Researcher: The target is a TetR family transcriptional regulator from Alphaproteobacteria.

Target sequence: MTDQLAKRRRGAVLEEVLLEAAWTELAAHGYSDFTMESVAKRAGASRPVIYRRWPTRVSLAAAAISHYVKANPLSVADMGGVRDELCLLLRKFADRAPPRLMRLLFEMTDDMAAAQDNFTHERFPQDALEAIIDRGVARGEIDPARLTPRIIYAPVSLVQHEIAVTAKQITDQAIHEIVDQIFMPLVRPARPAEPWAGRPALKPTAGSSKPTTK

Starting minibinder sequence: MEEMTEAGKNRRRYYKQSPKLARLLQELKRAVREGVDEETVERVELLRREILDIADRMEEEYGPDPVVAYARRLVAELMAEEEEKRRRARR

The predicted pose of the binder on its target:
């Protein structure tokens, strides 16, 4: 048992080395000039070692991007409000990768769609976004009955799309418009809830008119 | 509202539990998405139980509550996701 775990950890370390080399090559050269040979050379590994794990250039590139995202998670601390938290997350998301990388992901789409629908969600800051949503629901800022996957992911998708089609970094003004004019109106409750009111019809409200003779 | 009305006491108790649910849901999501090794599966089960215990207490105290309903739905979805991952890993 312990020896098998050690072997699995060593295999995971090798994969990390290969994926870090792949990320470095992808970030430096883009997808067009990204090759299995240059990754092997950078990692000090043979091409068969790489091909066994990632049979195609697109599968290696997708794995490298996923590894980078997982190793560099975006987070946003509780700032007391969804609006500001989401604006900051979108700024961090936009700044994490050069605009060229956002466009490359669209260029890879045919290959990725044929084999890897799940990759689309892995490249988004899913954990941080969902944490903002969960806090917003807990604060009563977000009506959970209004949440759908399309609504939840619309802000990051709009940011990604704008960067990809313009080849320019998205402005803070555009981020604010996405949040203020699209996301918040779609998720805001119609009426403030007061869940702490409890079960008012069944609980006594005694003491509200308590005579204080002292 | 200097002294605690019944609504004020309920409000204070609610805001002790609701943010904890959000933090625990985030931890559960992370744990389910990390993998299916034995340590992770055990952590997922502990988080699931703690979340549902809080949800049960909130529902007993406040009645039907949108935050509780949301938490229960997310737990169910995450447990289905974990089970699917475990099934694939056994292949």
């Amino acid at each position: 048992m312990t020896d098998q775990l050690a072997k699995r950890r060593r295999g995971a370390v090798l994969e990390e080395v290969l994926l870090e080399a792949a990320w470095t090559e992808l970030a430096a050269h883009g997808y067009s000039d990204f090759t299995m040979e240059s990754v092997a050379k950078r990692a000090g590994a043979s091409r068969p070692v790489i091909y066994r794990r990632w049979p195609t250039r697109v599968s290696l590139a997708a794995a490298a991007i996923s590894h980078y995202v997982k190793a560099n998670p975006l987070s946003v601390a509780d700032m007391g409000g969804v609006r500001d938290e989401l604006c900051l997350l979108l700024r961090k998301f936009a700044d994490r990768a050069p605009p060229r990388l956002m466009r490359l992901l669209f260029e890879m789409t045919d290959d990725m769609a044929a084999a890897q629908d799940n990759f689309t969600h892995e490249r988004f800051p899913q954990d941080a976004l969902e944490a903002i949503i969960d806090r917003g629901v807990a604060r009563g800022e977000i009506d959970p009955a209004r949440l759908t996957p399309r609504i939840i992911y619309a802000p990051v998708s709009l940011v990604q799309h704008e960067i990809a089609v313009t080849a320019k970094q998205i402005t803070d003004q555009a981020i604010h418009e996405i949040v203020d004019q699209i996301f918040m109106p779609l998720v805001r409750p119609a009426r403030p809830a007061e869940p702490w009111a409890g079960r008012p019809a069944l609980k006594p409200t005694a003491g509200s008119s308590k005579p204080t003779t002292k | 509202m200097e002294e605690m009305t019944e609504a004020g006491k309920n409000r204070r108790r609610y805001y002790k539990q609701s943010p904890k649910l959000a933090r625990l849901l985030q931890e559960l999501k992370r744990a389910v998405r990390e993998g299916v090794d034995e340590e992770t599966v055990e952590r997922v089960e502990l988080l699931r139980r703690e979340i549902l215990d809080i949800a049960d207490r909130m529902e007993e105290e406040y009645g039907p509550d949108p935050v509780v309903a949301y938490a229960r739905r997310l737990v169910a979805e995450l447990m289905a996701e974990e089970e699917e991952k475990r099934r694939r890993a056994r292949r």

Modeller: All structures and binding effects here come from computation, not measurement.

Researcher: The first variant combines Asn10Arg and Gln26Arg in the binder's first helix. Asn10 rests on the target's Trp196 and hydrogen-bonds to its backbone, while Gln26 lies against target Ala131. Does this give the target a stronger predicted partner than the starting design?

Modeller: No, a far weaker one, with no reliable predicted placement. The long, charged arginines may fit poorly, but neither mutation can be blamed separately. The starting design remains the parent.

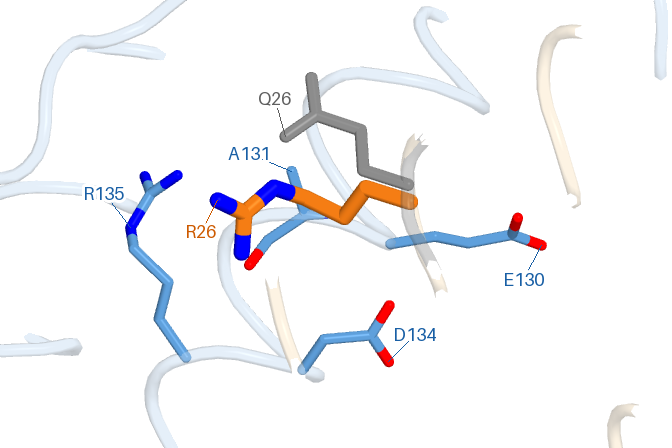
Gln26Arg, overlaid on the parent's pose near target Glu130, Ala131, Asp134 and Arg135, with the old side chain gray, the new one orange and target residues blue. Each close-up shows one of several predicted models, with close polar atoms joined by dashes; the text counts only contacts that most of the models share.

Researcher: Binder Lys29, in helix 1, forms salt bridges with target Glu130 and Asp134, and Val67, in helix 3, sits against target Val137 and Ala138. Do Lys29Leu and Val67Ile together compromise predicted binding?

Modeller: Yes, severely, and the binder's position becomes uncertain. Leucine cannot pair with those carboxylates, which is a likely cause, though the larger isoleucine may contribute.

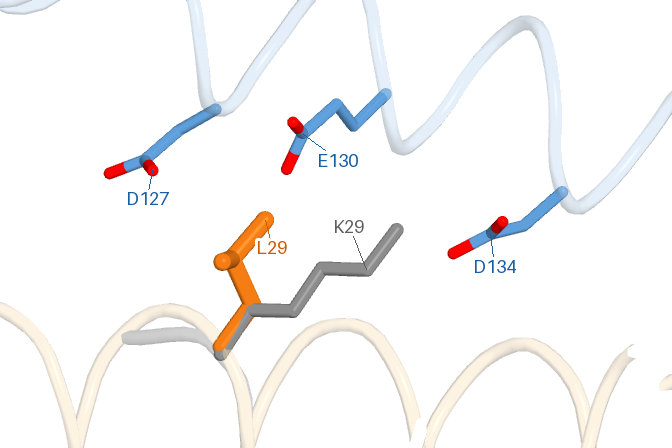
Lys29Leu, overlaid on the parent's pose near target Asp127, Glu130 and Asp134.

Researcher: Gln26Tyr changes only the binder glutamine that meets target Ala131. Does it strengthen or weaken the modelled complex?

Modeller: It weakens it greatly, leaving no dependable pose. Together with the arginine variant, this suggests that the space over Ala131 does not suit a bigger side chain.

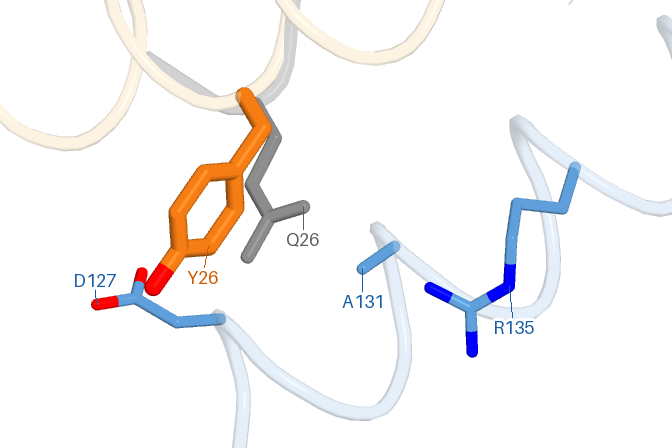
Gln26Tyr, overlaid on the parent's pose near target Asp127, Ala131 and Arg135.

Researcher: Lys29Arg replaces the lysine that pairs with target Glu130 and Asp134. Is the binder expected to engage the target more strongly?

Modeller: Yes, far more strongly, and this variant becomes the parent. Arg29 keeps the salt bridges and also lies against Glu130, although binder Tyr70 loses contact with target Leu147. Arginine's broad guanidinium group probably spans the neighbouring carboxylates better than lysine's compact amine.

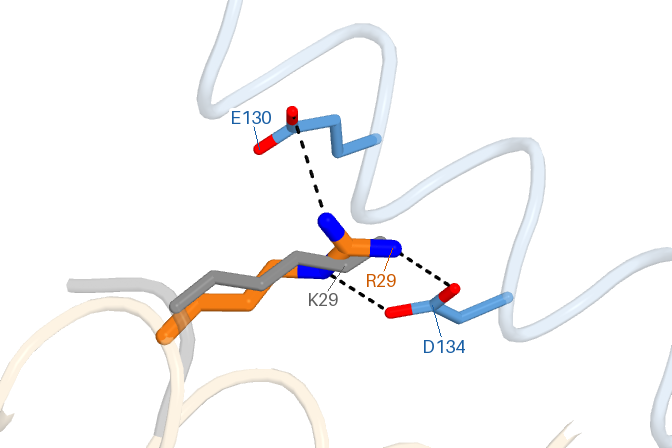
Lys29Arg beside target Glu130 and Asp134.

Researcher: Binder Ser18, in helix 1, nestles against target Ala138 and hydrogen-bonds to its backbone. Does Ser18Phe make a stronger partner than the parent?

Modeller: No, the prediction is a much weaker one, without a trustworthy binding arrangement. Phenylalanine has no hydroxyl to offer a hydrogen bond, and its ring is probably too large for such a close approach.

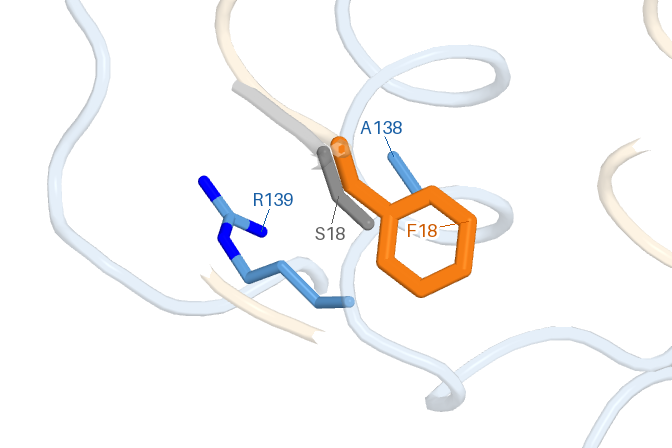
Ser18Phe, overlaid on the parent's pose near target Ala138 and Arg139.

Researcher: In the parent, Tyr15 of helix 1 leans on target Arg139, while Leu74 of helix 3 only grazes target Asp134. Does combining Tyr15Leu with Leu74Lys compromise binding?

Modeller: No, it is a predicted improvement, and both mutations carry forward. Leu15 just brushes target Trp196, and Lys74 has only marginal contact with Asp134. Elsewhere, binder Leu25 now meets Asp134, and Arg29 meets target Asp127. Lysine may suit this acidic neighbourhood, or the helices may settle differently, but neither mutation can take the credit alone.

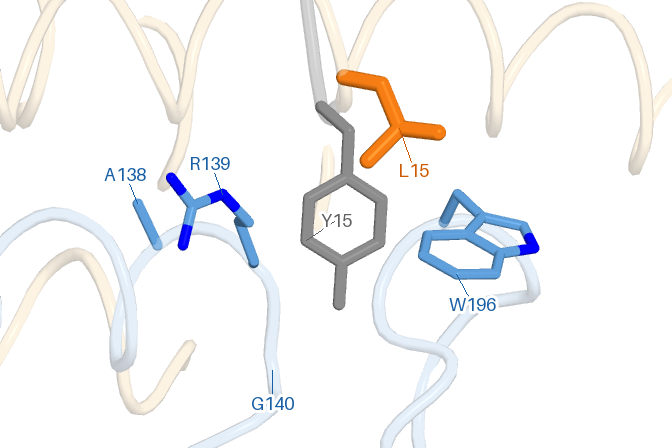
Tyr15Leu with target Ala138, Arg139, Gly140 and Trp196.

Researcher: Binder Arg29 now lies against target Asp127 and Glu130, with salt bridges to Glu130 and Asp134. Does Arg29Asn strengthen or weaken the complex?

Modeller: It sharply weakens the predicted complex. Asn29 hydrogen-bonds to Glu130, but the salt bridges are gone. A short, neutral amide apparently cannot replace arginine's reach and charge.

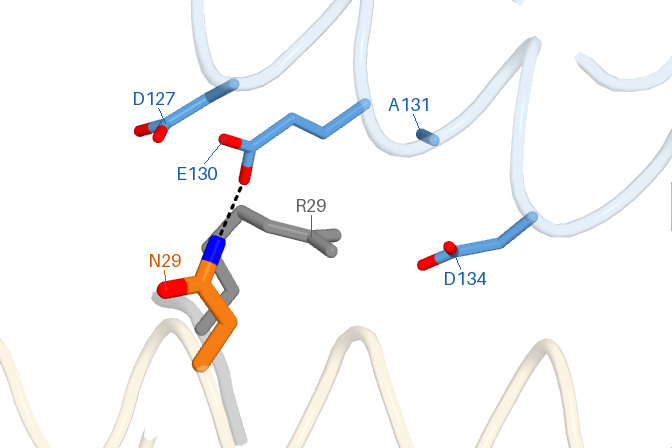
Arg29Asn with target Asp127, Glu130, Ala131 and Asp134.

Researcher: Binder Arg73, in helix 3, scarcely reaches target Pro144. Does Arg73Gln let the binder engage more strongly?

Modeller: No, about as strongly in the prediction, so the parent stays. Gln73 makes no consistent contact with the target, and this peripheral position probably contributes little with either residue.

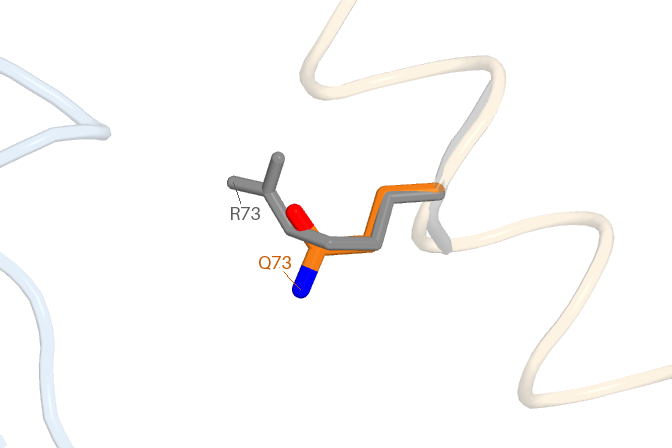
Arg73Gln, with the parent overlaid on the new pose and no target residue close enough to draw.

Researcher: Binder Pro19, in helix 1, makes only glancing contact with target Ala138. Does Pro19Arg give the target a stronger partner?

Modeller: Yes, a stronger predicted partner, which becomes the parent. Arg19 also only skims Ala138, so the contacts do not explain the gain. Proline lacks the backbone amide hydrogen that helices use for hydrogen bonding, so replacing it may steady the helix beside binder Ser18.

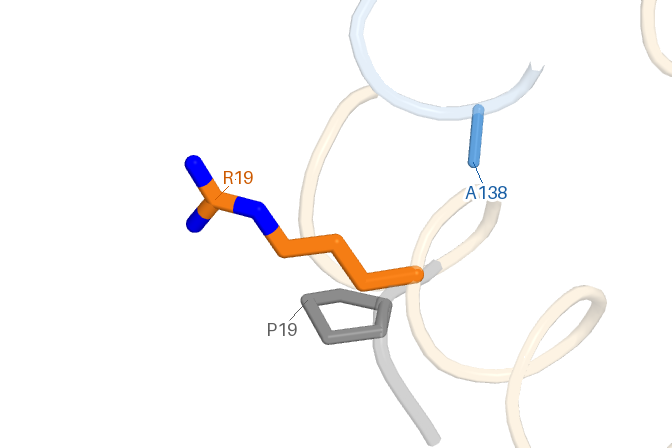
Pro19Arg beside target Ala138.

Researcher: Binder Tyr70, in helix 3, hydrogen-bonds to target Asp134 and rests against it, Val137 and Pro144. Does Tyr70Trp compromise binding?

Modeller: Yes, predicted binding suffers, so tyrosine stays. Trp70 keeps a hydrogen bond to Asp134 and touches target Ile133, Val137, Pro144 and Leu147, but neither it nor binder Leu25 now fits closely against Asp134. The larger ring may gain nonpolar contact at the expense of the surrounding fit.

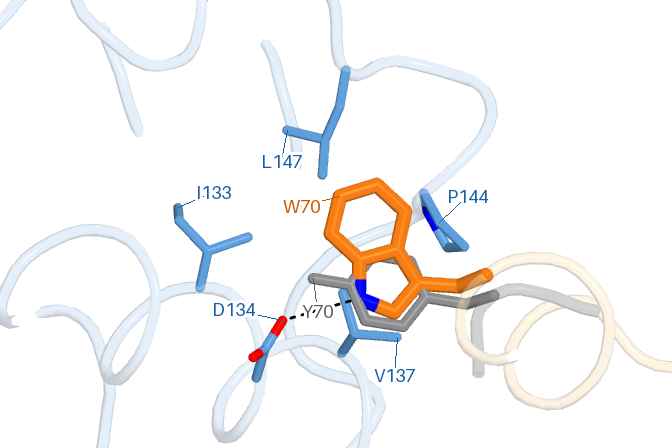
Tyr70Trp among target Ile133, Asp134, Val137, Pro144 and Leu147.

Researcher: Binder Ala22, in helix 1, tucks against target Asp134 and Arg135. Does Ala22Ile strengthen or weaken the complex?

Modeller: It weakens the modelled complex. Ile22 contacts target Asp134 and Ala138 but not Arg135, and binder Leu25 loses its contact with Asp134. The branched side chain probably holds apart helices that alanine lets sit close together.

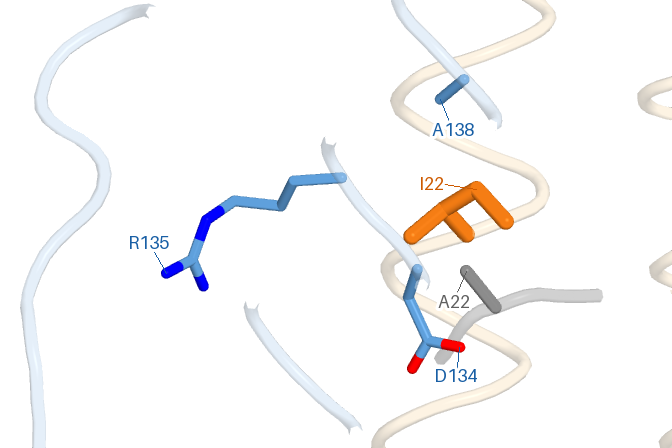
Ala22Ile with target Asp134, Arg135 and Ala138.

Researcher: Binder Ala7, early in helix 1, lightly brushes target Trp196. Does Ala7Leu let the binder engage more strongly?

Modeller: No, it is expected to bind about as strongly, and the mutation is not kept. Leu7 does lie against target Trp196 and Ala197, but this contact at the edge of the interface may be too exposed to add much.

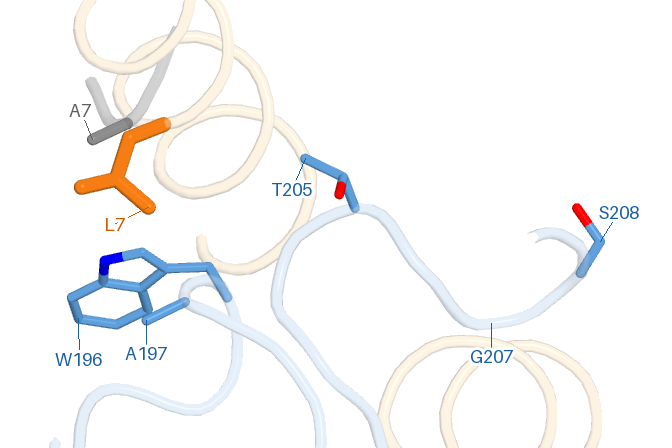
Ala7Leu with target Trp196, Ala197, Thr205, Gly207 and Ser208.

Researcher: Asp65, in the binder loop before helix 3, only just meets target Pro195. Does Asp65Leu make a stronger partner?

Modeller: No, an equivalent one by prediction, so the parent is unchanged. Leu65 settles against Pro195, and binder Tyr70 gains contact with target Ile133. The added contacts bring no clear benefit, perhaps because they are offset by losing an aspartate well suited to the loop.

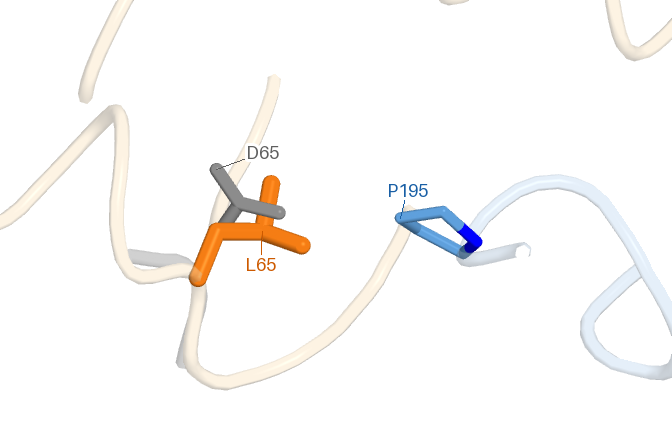
Asp65Leu beside target Pro195.

Researcher: Binder Tyr14, in helix 1, lies across target Pro195 and Trp196, while Arg29 bridges target Glu130 and Asp134. Do Tyr14Leu and Arg29Thr together compromise binding?

Modeller: Yes, the computed loss is large. Leu14 has no stable target contact, and Thr29 hardly reaches target Asp127 and Glu130. Binder Arg11 also leaves Trp196, and Ser18 loses its hydrogen bond to target Ala138. Binder Lys74 picks up salt bridges to Glu130 and Asp134, but these apparently cannot compensate. Either mutation could drive the loss.

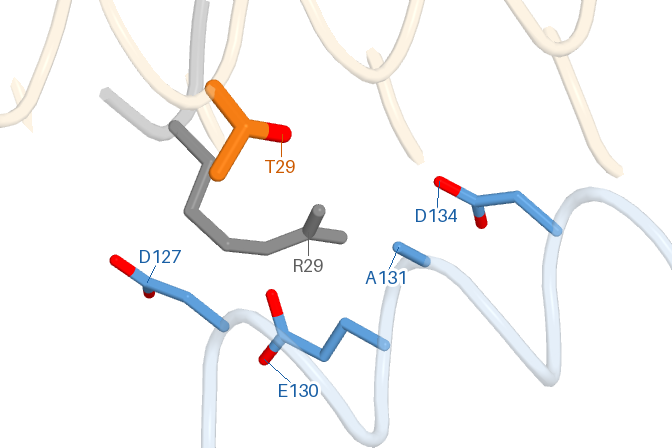
Arg29Thr with target Asp127, Glu130, Ala131 and Asp134.

Researcher: Ser18Glu and Arg29Glu replace the binder serine bonded to target Ala138 and the arginine paired with target Glu130 and Asp134. Does the combination strengthen or weaken the complex?

Modeller: It does neither in the prediction, but the binder adopts a different pose. Glu18 contacts target Ala77 and Met79, hydrogen-bonds to the Ala77 backbone and forms a salt bridge with target Lys92. Glu29 finds no lasting partner. Charge repulsion plausibly disfavours the original site, so the tie does not show that these glutamates are tolerated there. The parent stays.

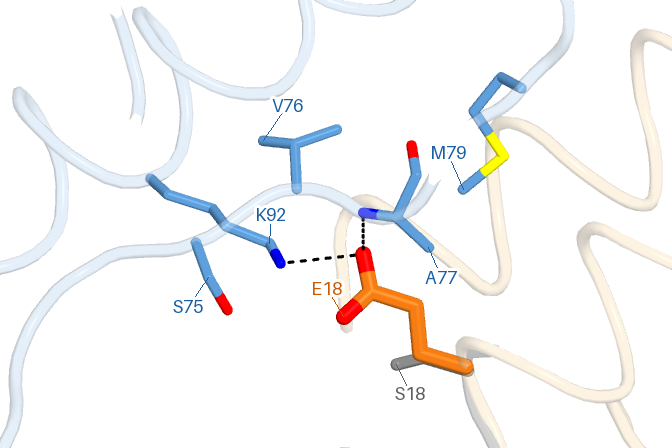
Ser18Glu, with the parent overlaid on the new pose near target Ser75, Val76, Ala77, Met79 and Lys92.

Researcher: Binder Arg29 pairs with target Glu130 and Asp134, and Arg33, a turn along helix 1, with target Asp127 and Glu130. Do Arg29Ala and Arg33Glu let the binder engage more strongly?

Modeller: No, far less strongly by prediction, and no convincing pose emerges. Removing one positive charge and reversing the other probably undoes the match with this acidic patch, though their separate effects are unknown.

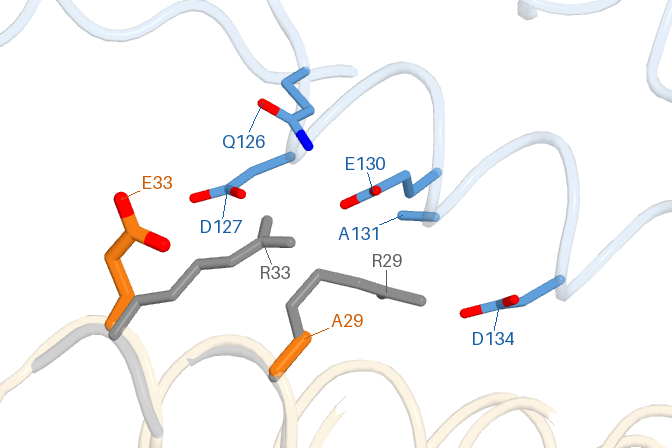
Arg29Ala and Arg33Glu, overlaid on the parent's pose near target Gln126, Asp127, Glu130, Ala131 and Asp134.

Researcher: Which design ranks best overall?

Modeller: The one carrying Tyr15Leu, Pro19Arg, Lys29Arg and Leu74Lys. It is predicted to bind far better than the starting design, with a confidently modelled interface.

Its sequence: MEEMTEAGKNRRRYLKQSRKLARLLQELRRAVREGVDEETVERVELLRREILDIADRMEEEYGPDPVVAYARRKVAELMAEEEEKRRRARR

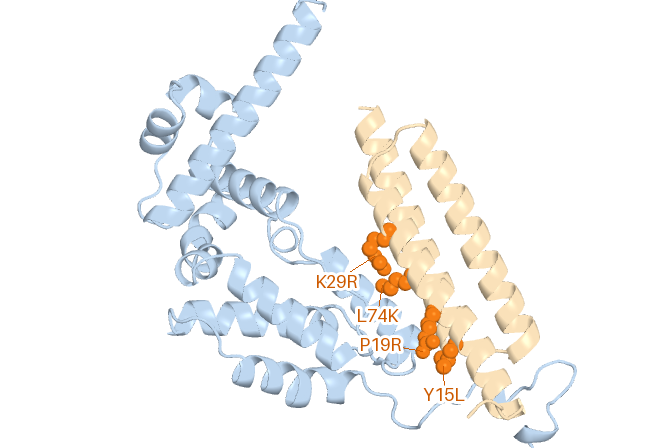
The whole final complex, with the target pale blue, the binder pale orange and side chains that differ from the start as orange spheres.

Researcher: What does this target want from a binder?

Modeller: The predictions favour long, positive side chains facing the target's acidic Asp127, Glu130 and Asp134. Arginine at binder position 29 does much better than lysine, and Arg33 adds salt bridges alongside it.

Where helix 1 runs close to target Ala131, Asp134 and Ala138, they favour modest size: binder Gln26, Ala22 and the hydrogen-bonding Ser18. They also prefer arginine to proline at 19, possibly for the helix's sake, and favour Leu15 and Lys74 as a pair.

Binder Pro66, Val67 and Tyr70 cover the nonpolar surface of target Val137, Ala138 and Pro144, with tyrosine preferred to tryptophan at 70. Binder Asn10, Arg11, Tyr14 and Tyr62 gather around target Trp196, though no variant isolates their contributions.

At this site, the predictions argue against removing or reversing the charge at 29 and against adding bulk at 18, 22, 26 or 70. Extra nonpolar contact at the rim, from leucine at 7 or 65, brings no clear predicted gain.